Nanobody substitutions against the pEK499-p136 HEPN domain-containing protein

Target, the bacterial pEK499-p136 HEPN domain-containing protein: MMYEEVIRDFAQRTQKNLQAIEYLLKERKEGREVPEVFETTQLVNSTLGLLVFPQQQFVNDIPETPINELKKMGWPVPKACSAFPQVKNLNQLIRNLRNAIAHFNIEFIGDGQNQVSFIKVWNCRDNRKTWEAKLSVSDLQSITERFIELLLNK

Starting binder, a 125-residue nanobody (VHH): QVQLQESGGGLVQPGGSLRLSCAASGFTDSIYAMGWFRQAPGKEREFVAASSRSGVRTNYADSVKGRFTISTDNAKNTVYLQMNSLNSGDTAVYYCAASTKLLSVSSDADRYDYWGQGTQVTVSS

Co-folded model of the target and the binder:
Amino acid sequence: MMYEEVIRDFAQRTQKNLQAIEYLLKERKEGREVPEVFETTQLVNSTLGLLVFPQQQFVNDIPETPINELKKMGWPVPKACSAFPQVKNLNQLIRNLRNAIAHFNIEFIGDGQNQVSFIKVWNCRDNRKTWEAKLSVSDLQSITERFIELLLNK
Amino acid sequence: QVQLQESGGGLVQPGGSLRLSCAASGFTDSIYAMGWFRQAPGKEREFVAASSRSGVRTNYADSVKGRFTISTDNAKNTVYLQMNSLNSGDTAVYYCAASTKLLSVSSDADRYDYWGQGTQVTVSS
């Protein structure tokens, strides 16, 4: 099996699982007896997996779409801490996110009601932060949707 | 708190086109999807179209597929509804709606937490 086929299969199954969560939430609202599901947890797990799963060569090929075009194309632009430069393009955004996740440089920020509302991610070199950003759960949904589409088209 | 402001409604001849806009303001970080519903006089409100915030996921009512296109501009927190090939059955008040429910690009109005005031679209016979 070619590695690209494995990446596409992973992305496709992740997409289908997220759609199944939405379906089950609808069925429960309509009163049907269905298993309990946790949409925020599943979204977060899916995003973390999707960003880390591809090999470095695939990450190198991610387009360098400029930061000023990202929002129009449906990608979130994370708010960087004022002490750090903004990412310049999509490739840098994905690399920085992937690096933060792979090194467990991630903090979950709750809303006071046992729900994750934001994540904070950062990169370090020599025990000093080199980049830090904050993403809403809505940003994670947008990243997941756009990244799956990117993976499926390779 | 999120506020939705619609624009672009009006009078149009059969076969004509209109483009509706809906801009969101306030705490838009909580919005996961935006969409359009409509209500004709004497009828129940019905789903028209919805899009995820990223624009990747869309959902259309069967009655508008191929004629209407939903799109987003996240730089402006705005959703658009391009309506082509309009007919008298499209005459209604069109409402913008926004959802704070994860994973939702739903035809179910109960999934939408914020609503605009509506804009009238009239297709003259």
């Amino acid at each position: 099996m070619m590695y690209e086929e494995v990446i596409r299969d992973f992305a496709q199954r992740t997409q289908k699982n997220l759609q199944a969560i939405e379906y089950l939430l609808k069925e429960r609202k309509e009163g049907r007896e269905v298993p309990e599901v946790f949409e925020t947890t599943q979204l977060v797990n899916s995003t973390l997996g999707l960003l880390v799963f591809p090999q470095q060569q695939f990450v190198n090929d991610i387009p360098e779409t400029p930061i000023n075009e990202l929002k129009k194309m449906g990608w979130p632009v994370p708010k960087a801490c004022s002490a750090f430069p903004q990412v310049k393009n999509l490739n840098q955004l994905i690399r920085n996110l992937r690096n933060a996740i792979a090194h467990f440089n991630i903090e979950f920020i709750g809303d006071g009601q046992n729900q994750v509302s934001f994540i904070k991610v950062w990169n370090c070199r020599d025990n000093r932060k080199t980049w830090e950003a904050k993403l809403s759960v809505s940003d994670l949904q947008s990243i997941t949707e756009r990244f799956i589409e990117l993976l499926l088209n390779k | 708190q999120v506020q939705l402001q619609e624009s672009g409604g009006g009078l149009v001849q059969p076969g004509g086109s209109l483009r509706l806009s809906c801009a969101a303001s306030g705490f838009t970080d909580s919005i996961y999807a935006m969409g359009w519903f409509r209500q004709a006089p004497g009828k129940e409100r019905e789903f028209v179209a919805a899009s995820s915030r990223s624009g990747v996921r869309t959902n259309y009512a069967d009655s508008v597929k191929g004629r209407f296109t939903i799109s987003t501009d996240n730089a402006k927190n705005t959703v658009y509804l391009q309506m082509n090939s309009l007919n008298s059955g499209d005459t209604a008040v069109y409402y913008c709606a926004a959802s704070t429910k994860l994973l939702s690009v739903s035809s179910d109005a109960d999934r939408y937490d914020y609503w605009g005031q509506g804009t009238q679209v009239t297709v003259s016979s």

The site is largely helical, and residues are numbered sequentially along each chain, not by an antibody scheme. The binder's CDR1 and CDR2 lie along the target helix that carries V137, S138, Q141, S142, E145, R146 and E149, with CDR2 also reaching E22. CDR3 sets two leucines against a partly hydrophobic surface that includes target L18, I21 and L43, and the framework rests against target K71. All structures here are models, and every effect on binding is computed from them, not measured.

Each variant is built on the current lead, initially the starting binder, and is compared with it. Substitutions always refer to binder residues.

1. I31R replaces a CDR1 isoleucine whose backbone hydrogen-bonds to target S138. The substitution is predicted to diminish binding sharply and is dropped. The variant cannot be placed on the target with confidence. Arginine could make the same backbone bond, so the likelier problem is that its long, charged side chain disturbs the way the loop sits.

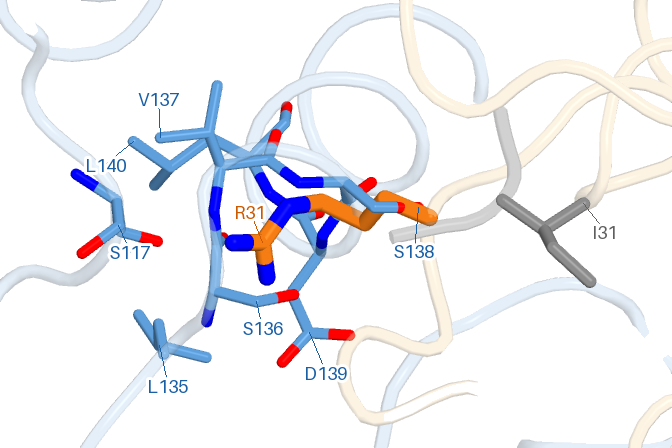
I31R overlaid on the earlier design's pose near target S136, V137, S138 and D139, with the old side chain gray, the new one orange and target residues blue. The close-ups each come from a single predicted structure, whose polar contacts are dashed; the text follows the consensus of the predictions, so the two can differ.

2. D29T changes a CDR1 aspartate that only grazes target F118, S136 and S138. Predicted binding falls steeply, and the starting binder remains the lead. No reliable pose emerges. Such light contacts do not explain the loss, although the negative charge or aspartate's influence on loop shape may matter.

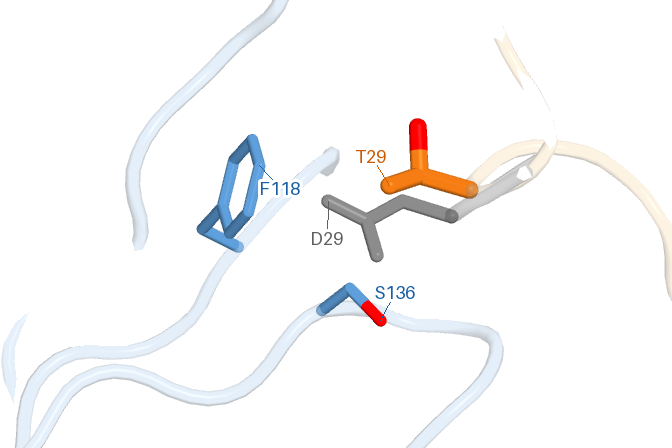
D29T beside target F118 and S136.

3. S54T and L102F come together. In CDR2, S54 lies against target S142 and hydrogen-bonds to E145 and, through its backbone, to R146. In CDR3, L102 nestles among target E39, T40, L43 and V137. The pair is predicted to diminish binding greatly and is not kept. The models offer no dependable complex. Both substitutions add bulk at closely packed positions, so crowding is plausible, but either could be responsible.

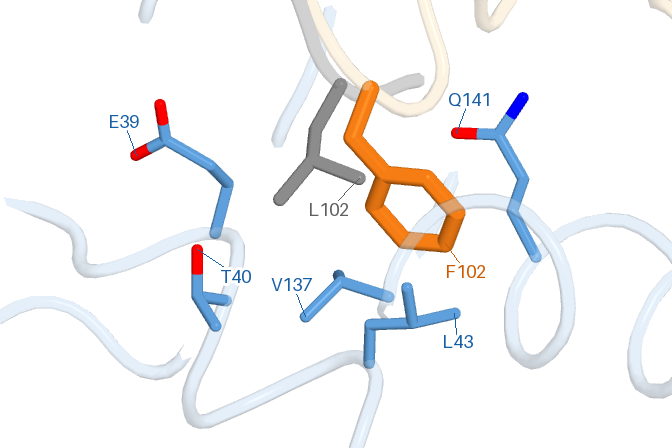
L102F overlaid on the earlier design's pose, among target E39, T40, L43, V137 and Q141.

4. S30H alters a CDR1 serine that has no consistent contact with the target. This is predicted to boost binding, and the variant becomes the current lead. H30 packs against the strand residues S117 and F118 and hydrogen-bonds to S117. Its neighbour D29 gains a salt bridge to target K79 and a backbone hydrogen bond to S136. The histidine ring, which offers both a flat face and polar nitrogens, probably bridges a gap that serine cannot and helps seat the loop.

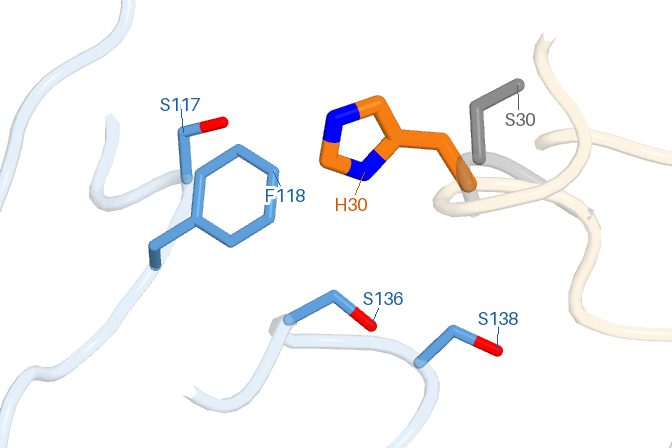
S30H with target S117, F118, S136 and S138.

5. R111S shortens a CDR3 arginine that just brushes target K29. Predicted binding is essentially unchanged, so the lead retains R111. The serine hydrogen-bonds to K29, but the salt bridge between binder D29 and target K79 disappears. The gain and the loss may offset each other.

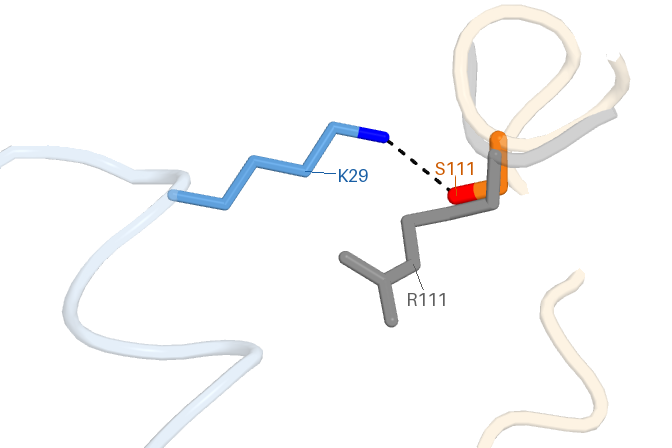
R111S next to target K29.

6. Y32T removes a CDR1 ring that packs against target V137, S138 and Q141, at a position whose backbone also hydrogen-bonds to Q141. A boost in binding is predicted, and T32 joins H30 in the lead. Threonine keeps only the packing against S138, so the contacts do not account for the improvement. One possibility is that a small polar residue lets the loops settle more comfortably against the helix.

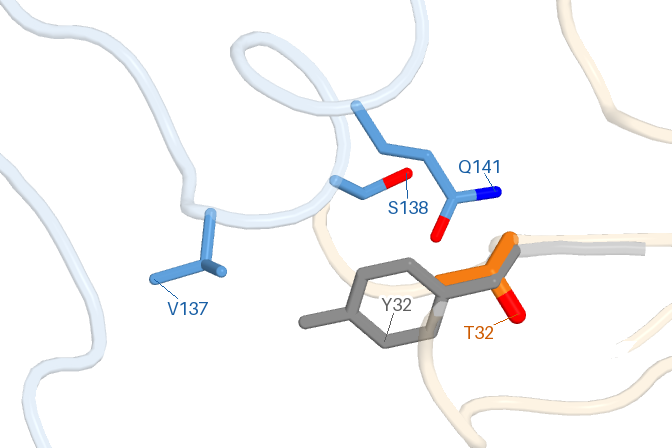
Y32T facing target V137, S138 and Q141.

7. D108M replaces a CDR3 aspartate that forms a salt bridge with target K29. Modelled binding is greatly diminished, and D108 stays. The variant has no well-defined position on the target. Methionine cannot pair with the lysine's charge, which suggests that this bridge helps secure CDR3.

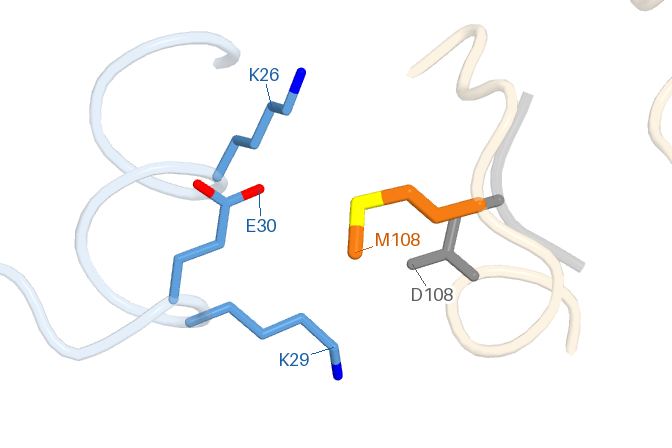
D108M near target K26, K29 and E30.

8. R57D reverses the charge of a CDR2 arginine that forms a salt bridge with target E22 and lies against E145. The prediction is a large loss of binding, and the lead is unchanged. No convincing pose is found. An aspartate here would give up the bridge and put negative charge near both glutamates, so repulsion probably compounds the loss.

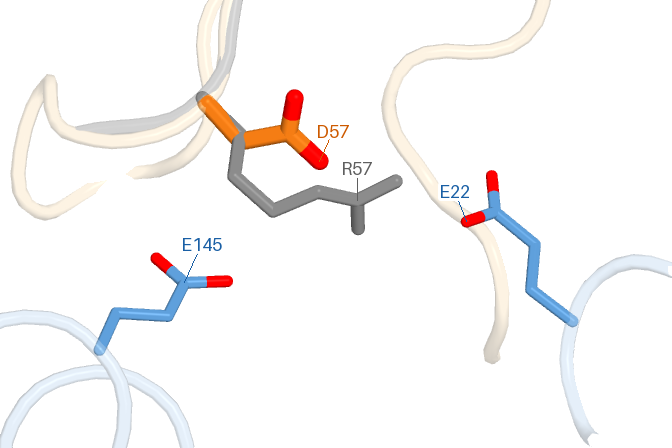
R57D overlaid on the earlier design's pose, with target E22 and E145.

9. D110Q neutralizes a CDR3 aspartate that makes only glancing contact with target K29. It is predicted to diminish binding and is set aside. Q110 has no lasting contact with the target, and binder D108 loses its salt bridge to K29. D110 may therefore act indirectly, by shaping the loop or by keeping the lysine's surroundings acidic.

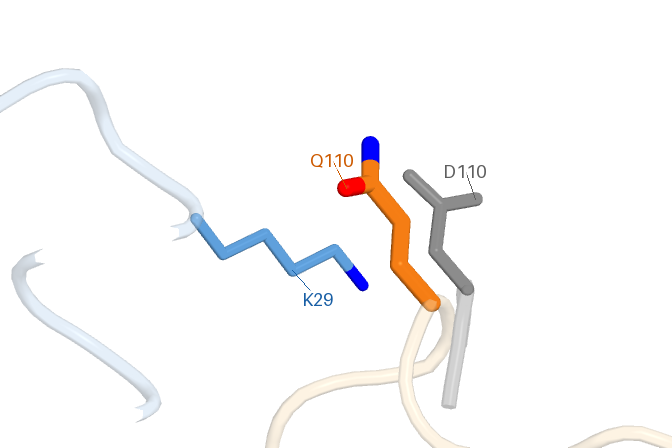
D110Q and target K29.

10. K101R and R111S are combined in CDR3. K101 has no regular contact with the target, while R111 in the current lead packs against target K29. Together they are predicted to boost binding, and both are carried forward. S111 again hydrogen-bonds to K29. R101 also comes near that lysine, a like-charge approach that does not explain a gain. Removing the positive charge at 111 may make R101 easier to accommodate. R111S alone was neutral in variant 5, but that background still had Y32, so neither substitution can take sole credit.

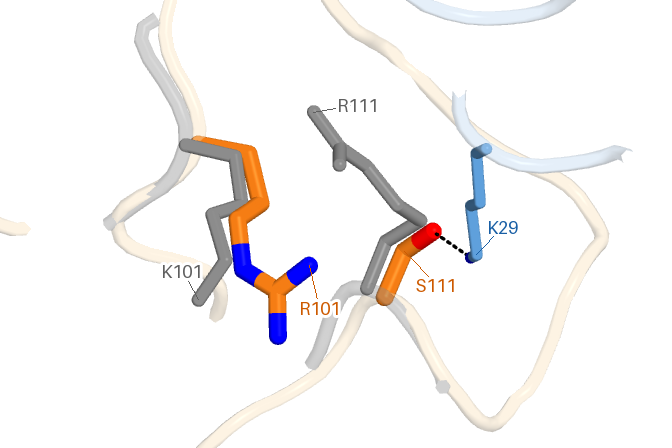
R111S and K101R around target K29.

11. L103Y enlarges a CDR3 leucine that packs against target L18 and I21 and makes a backbone hydrogen bond to Q141. Binding is predicted to diminish markedly, so the leucine is retained. Y103 preserves those contacts, reaches target E22, E39 and L43, and hydrogen-bonds to the backbone of E39 and L43. Binder L102 also gains packing against Q141. The added contacts give no sign of the loss, but wedging a larger, more polar ring between the helices may cost more than it returns.

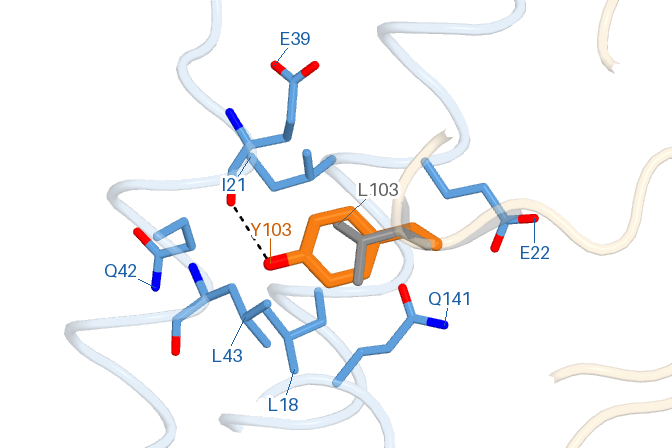
L103Y among target L18, I21, E22, E39, L43 and Q141.

12. T32I and V56T are made together. T32 in CDR1 rests against target S138, and V56 in CDR2 packs along target E145, R146 and E149. A steep drop in binding is predicted, and neither is adopted. The complex cannot be modelled with confidence. Isoleucine may be too large at 32, or threonine's hydroxyl may suit the aliphatic stems of those charged residues less well than valine's methyl. The two effects cannot be separated.

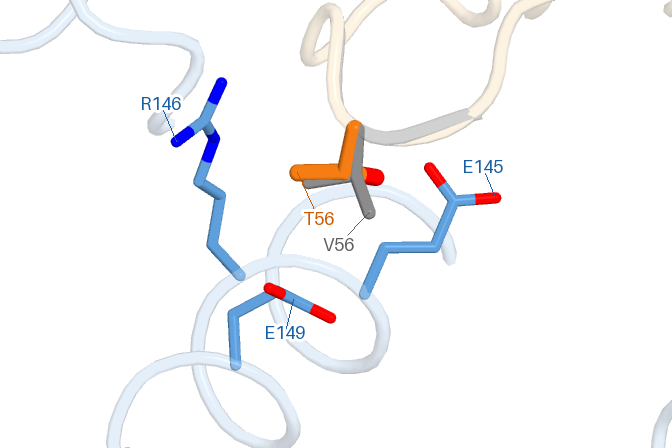
V56T overlaid on the earlier design's pose, against target E145, R146 and E149.

13. S52N and S104K change a CDR2 serine that hydrogen-bonds to target E145 and a CDR3 serine that lightly touches target E22. The combination is predicted to diminish binding severely, leaving the lead as it is. No trustworthy pose results. Asparagine may spoil the geometry of the bond to E145, or lysine may crowd the interface despite the favorable charge of E22.

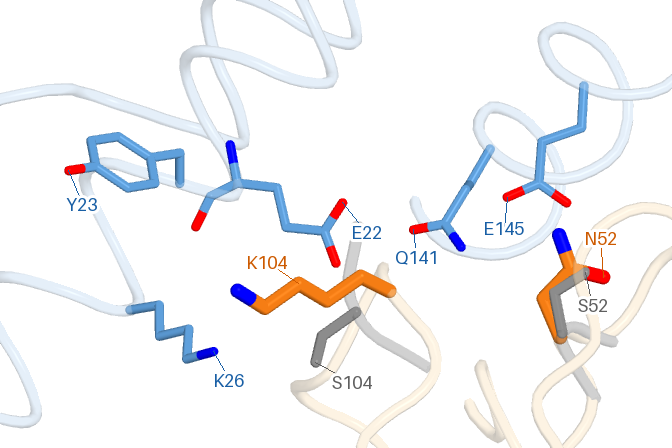
S104K and S52N overlaid on the earlier design's pose, with target E22, Y23, K26, Q141 and E145.

14. I31T alters the CDR1 residue whose backbone hydrogen-bonds to target S138. Predicted binding holds about level, and the lead keeps I31. Threonine maintains the backbone bond. Taken with I31R, this suggests that a compact, β-branched residue fits here whether or not it is polar, while a long cationic one does not.

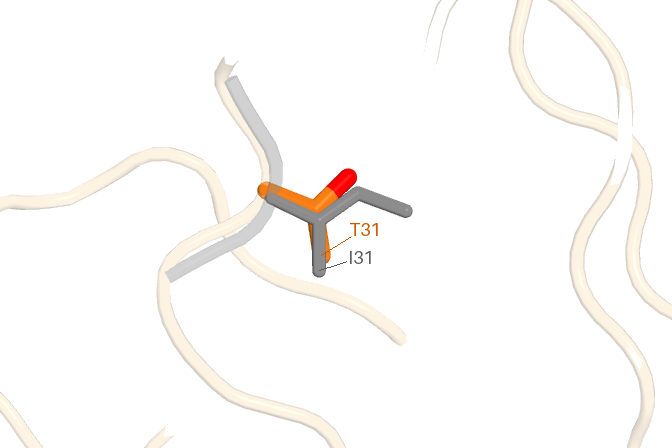
I31T, with no target residue close enough to be drawn.

15. S54L replaces the CDR2 serine that sits against target S142 and hydrogen-bonds to E145 and, by its backbone, to R146. The substitution is predicted to diminish binding strongly and is discarded. The variant lacks a credible pose. Leucine removes the hydroxyl and adds bulk, so this position probably needs a small hydrogen-bond donor. That would also fit variant 3, although L102F confounds that result.

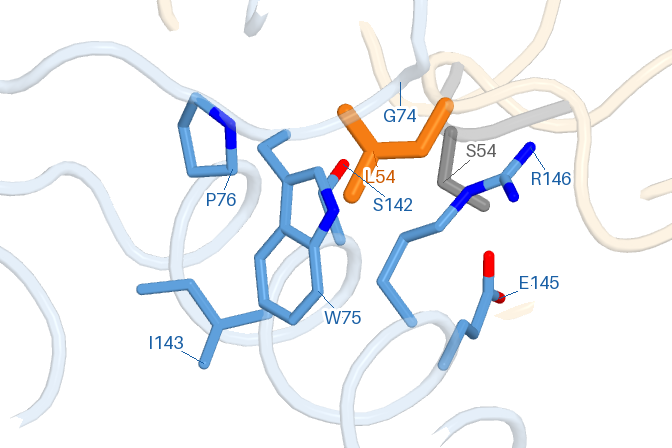
S54L overlaid on the earlier design's pose, near target S142, E145 and R146.

The best design overall is variant 10, which carries S30H, Y32T, K101R and R111S. Its interface is modelled with confidence, and its predicted binding is far better than that of the starting binder.

Final binder: QVQLQESGGGLVQPGGSLRLSCAASGFTDHITAMGWFRQAPGKEREFVAASSRSGVRTNYADSVKGRFTISTDNAKNTVYLQMNSLNSGDTAVYYCAASTRLLSVSSDADSYDYWGQGTQVTVSS

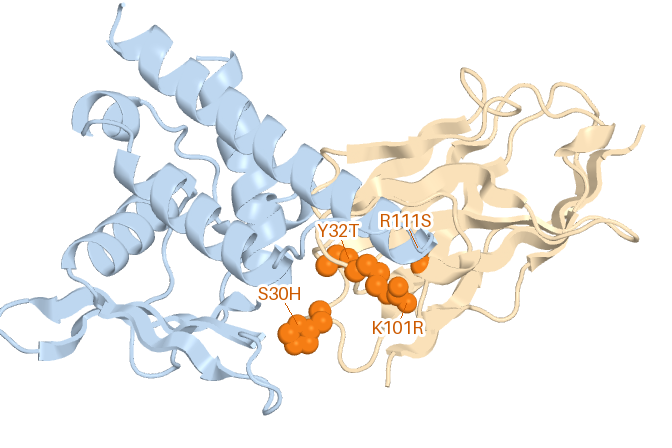
The final complex, with the target pale blue, the binder pale orange and the side chains that differ from the start shown as orange spheres.

The predictions favor a binder that combines a snug fit with well-placed charges. In CDR1, they favor histidine at 30 against target S117 and F118, aspartate at 29 toward K79, a compact residue at 31 with its backbone bonded to S138, and threonine over tyrosine at 32. In CDR2, the favored arrangement has small hydroxyl side chains at 52 and 54 for target E145, valine at 56 along the same helix, and arginine at 57 for E22. The evidence for 52 and 56 comes only from their contacts and from paired substitutions.

In CDR3, the models favor leucine at 103 against target L18 and I21, with L102, also changed only in a pair, against L43 and V137. Around target K29 they favor aspartates at 108 and 110, and R101 together with S111. The changes to avoid are added bulk at 54 or 103, arginine at 31, negative charge at 57, and loss of the acids at 29, 108 and 110. Extra contacts alone are a poor guide to predicted binding on this surface.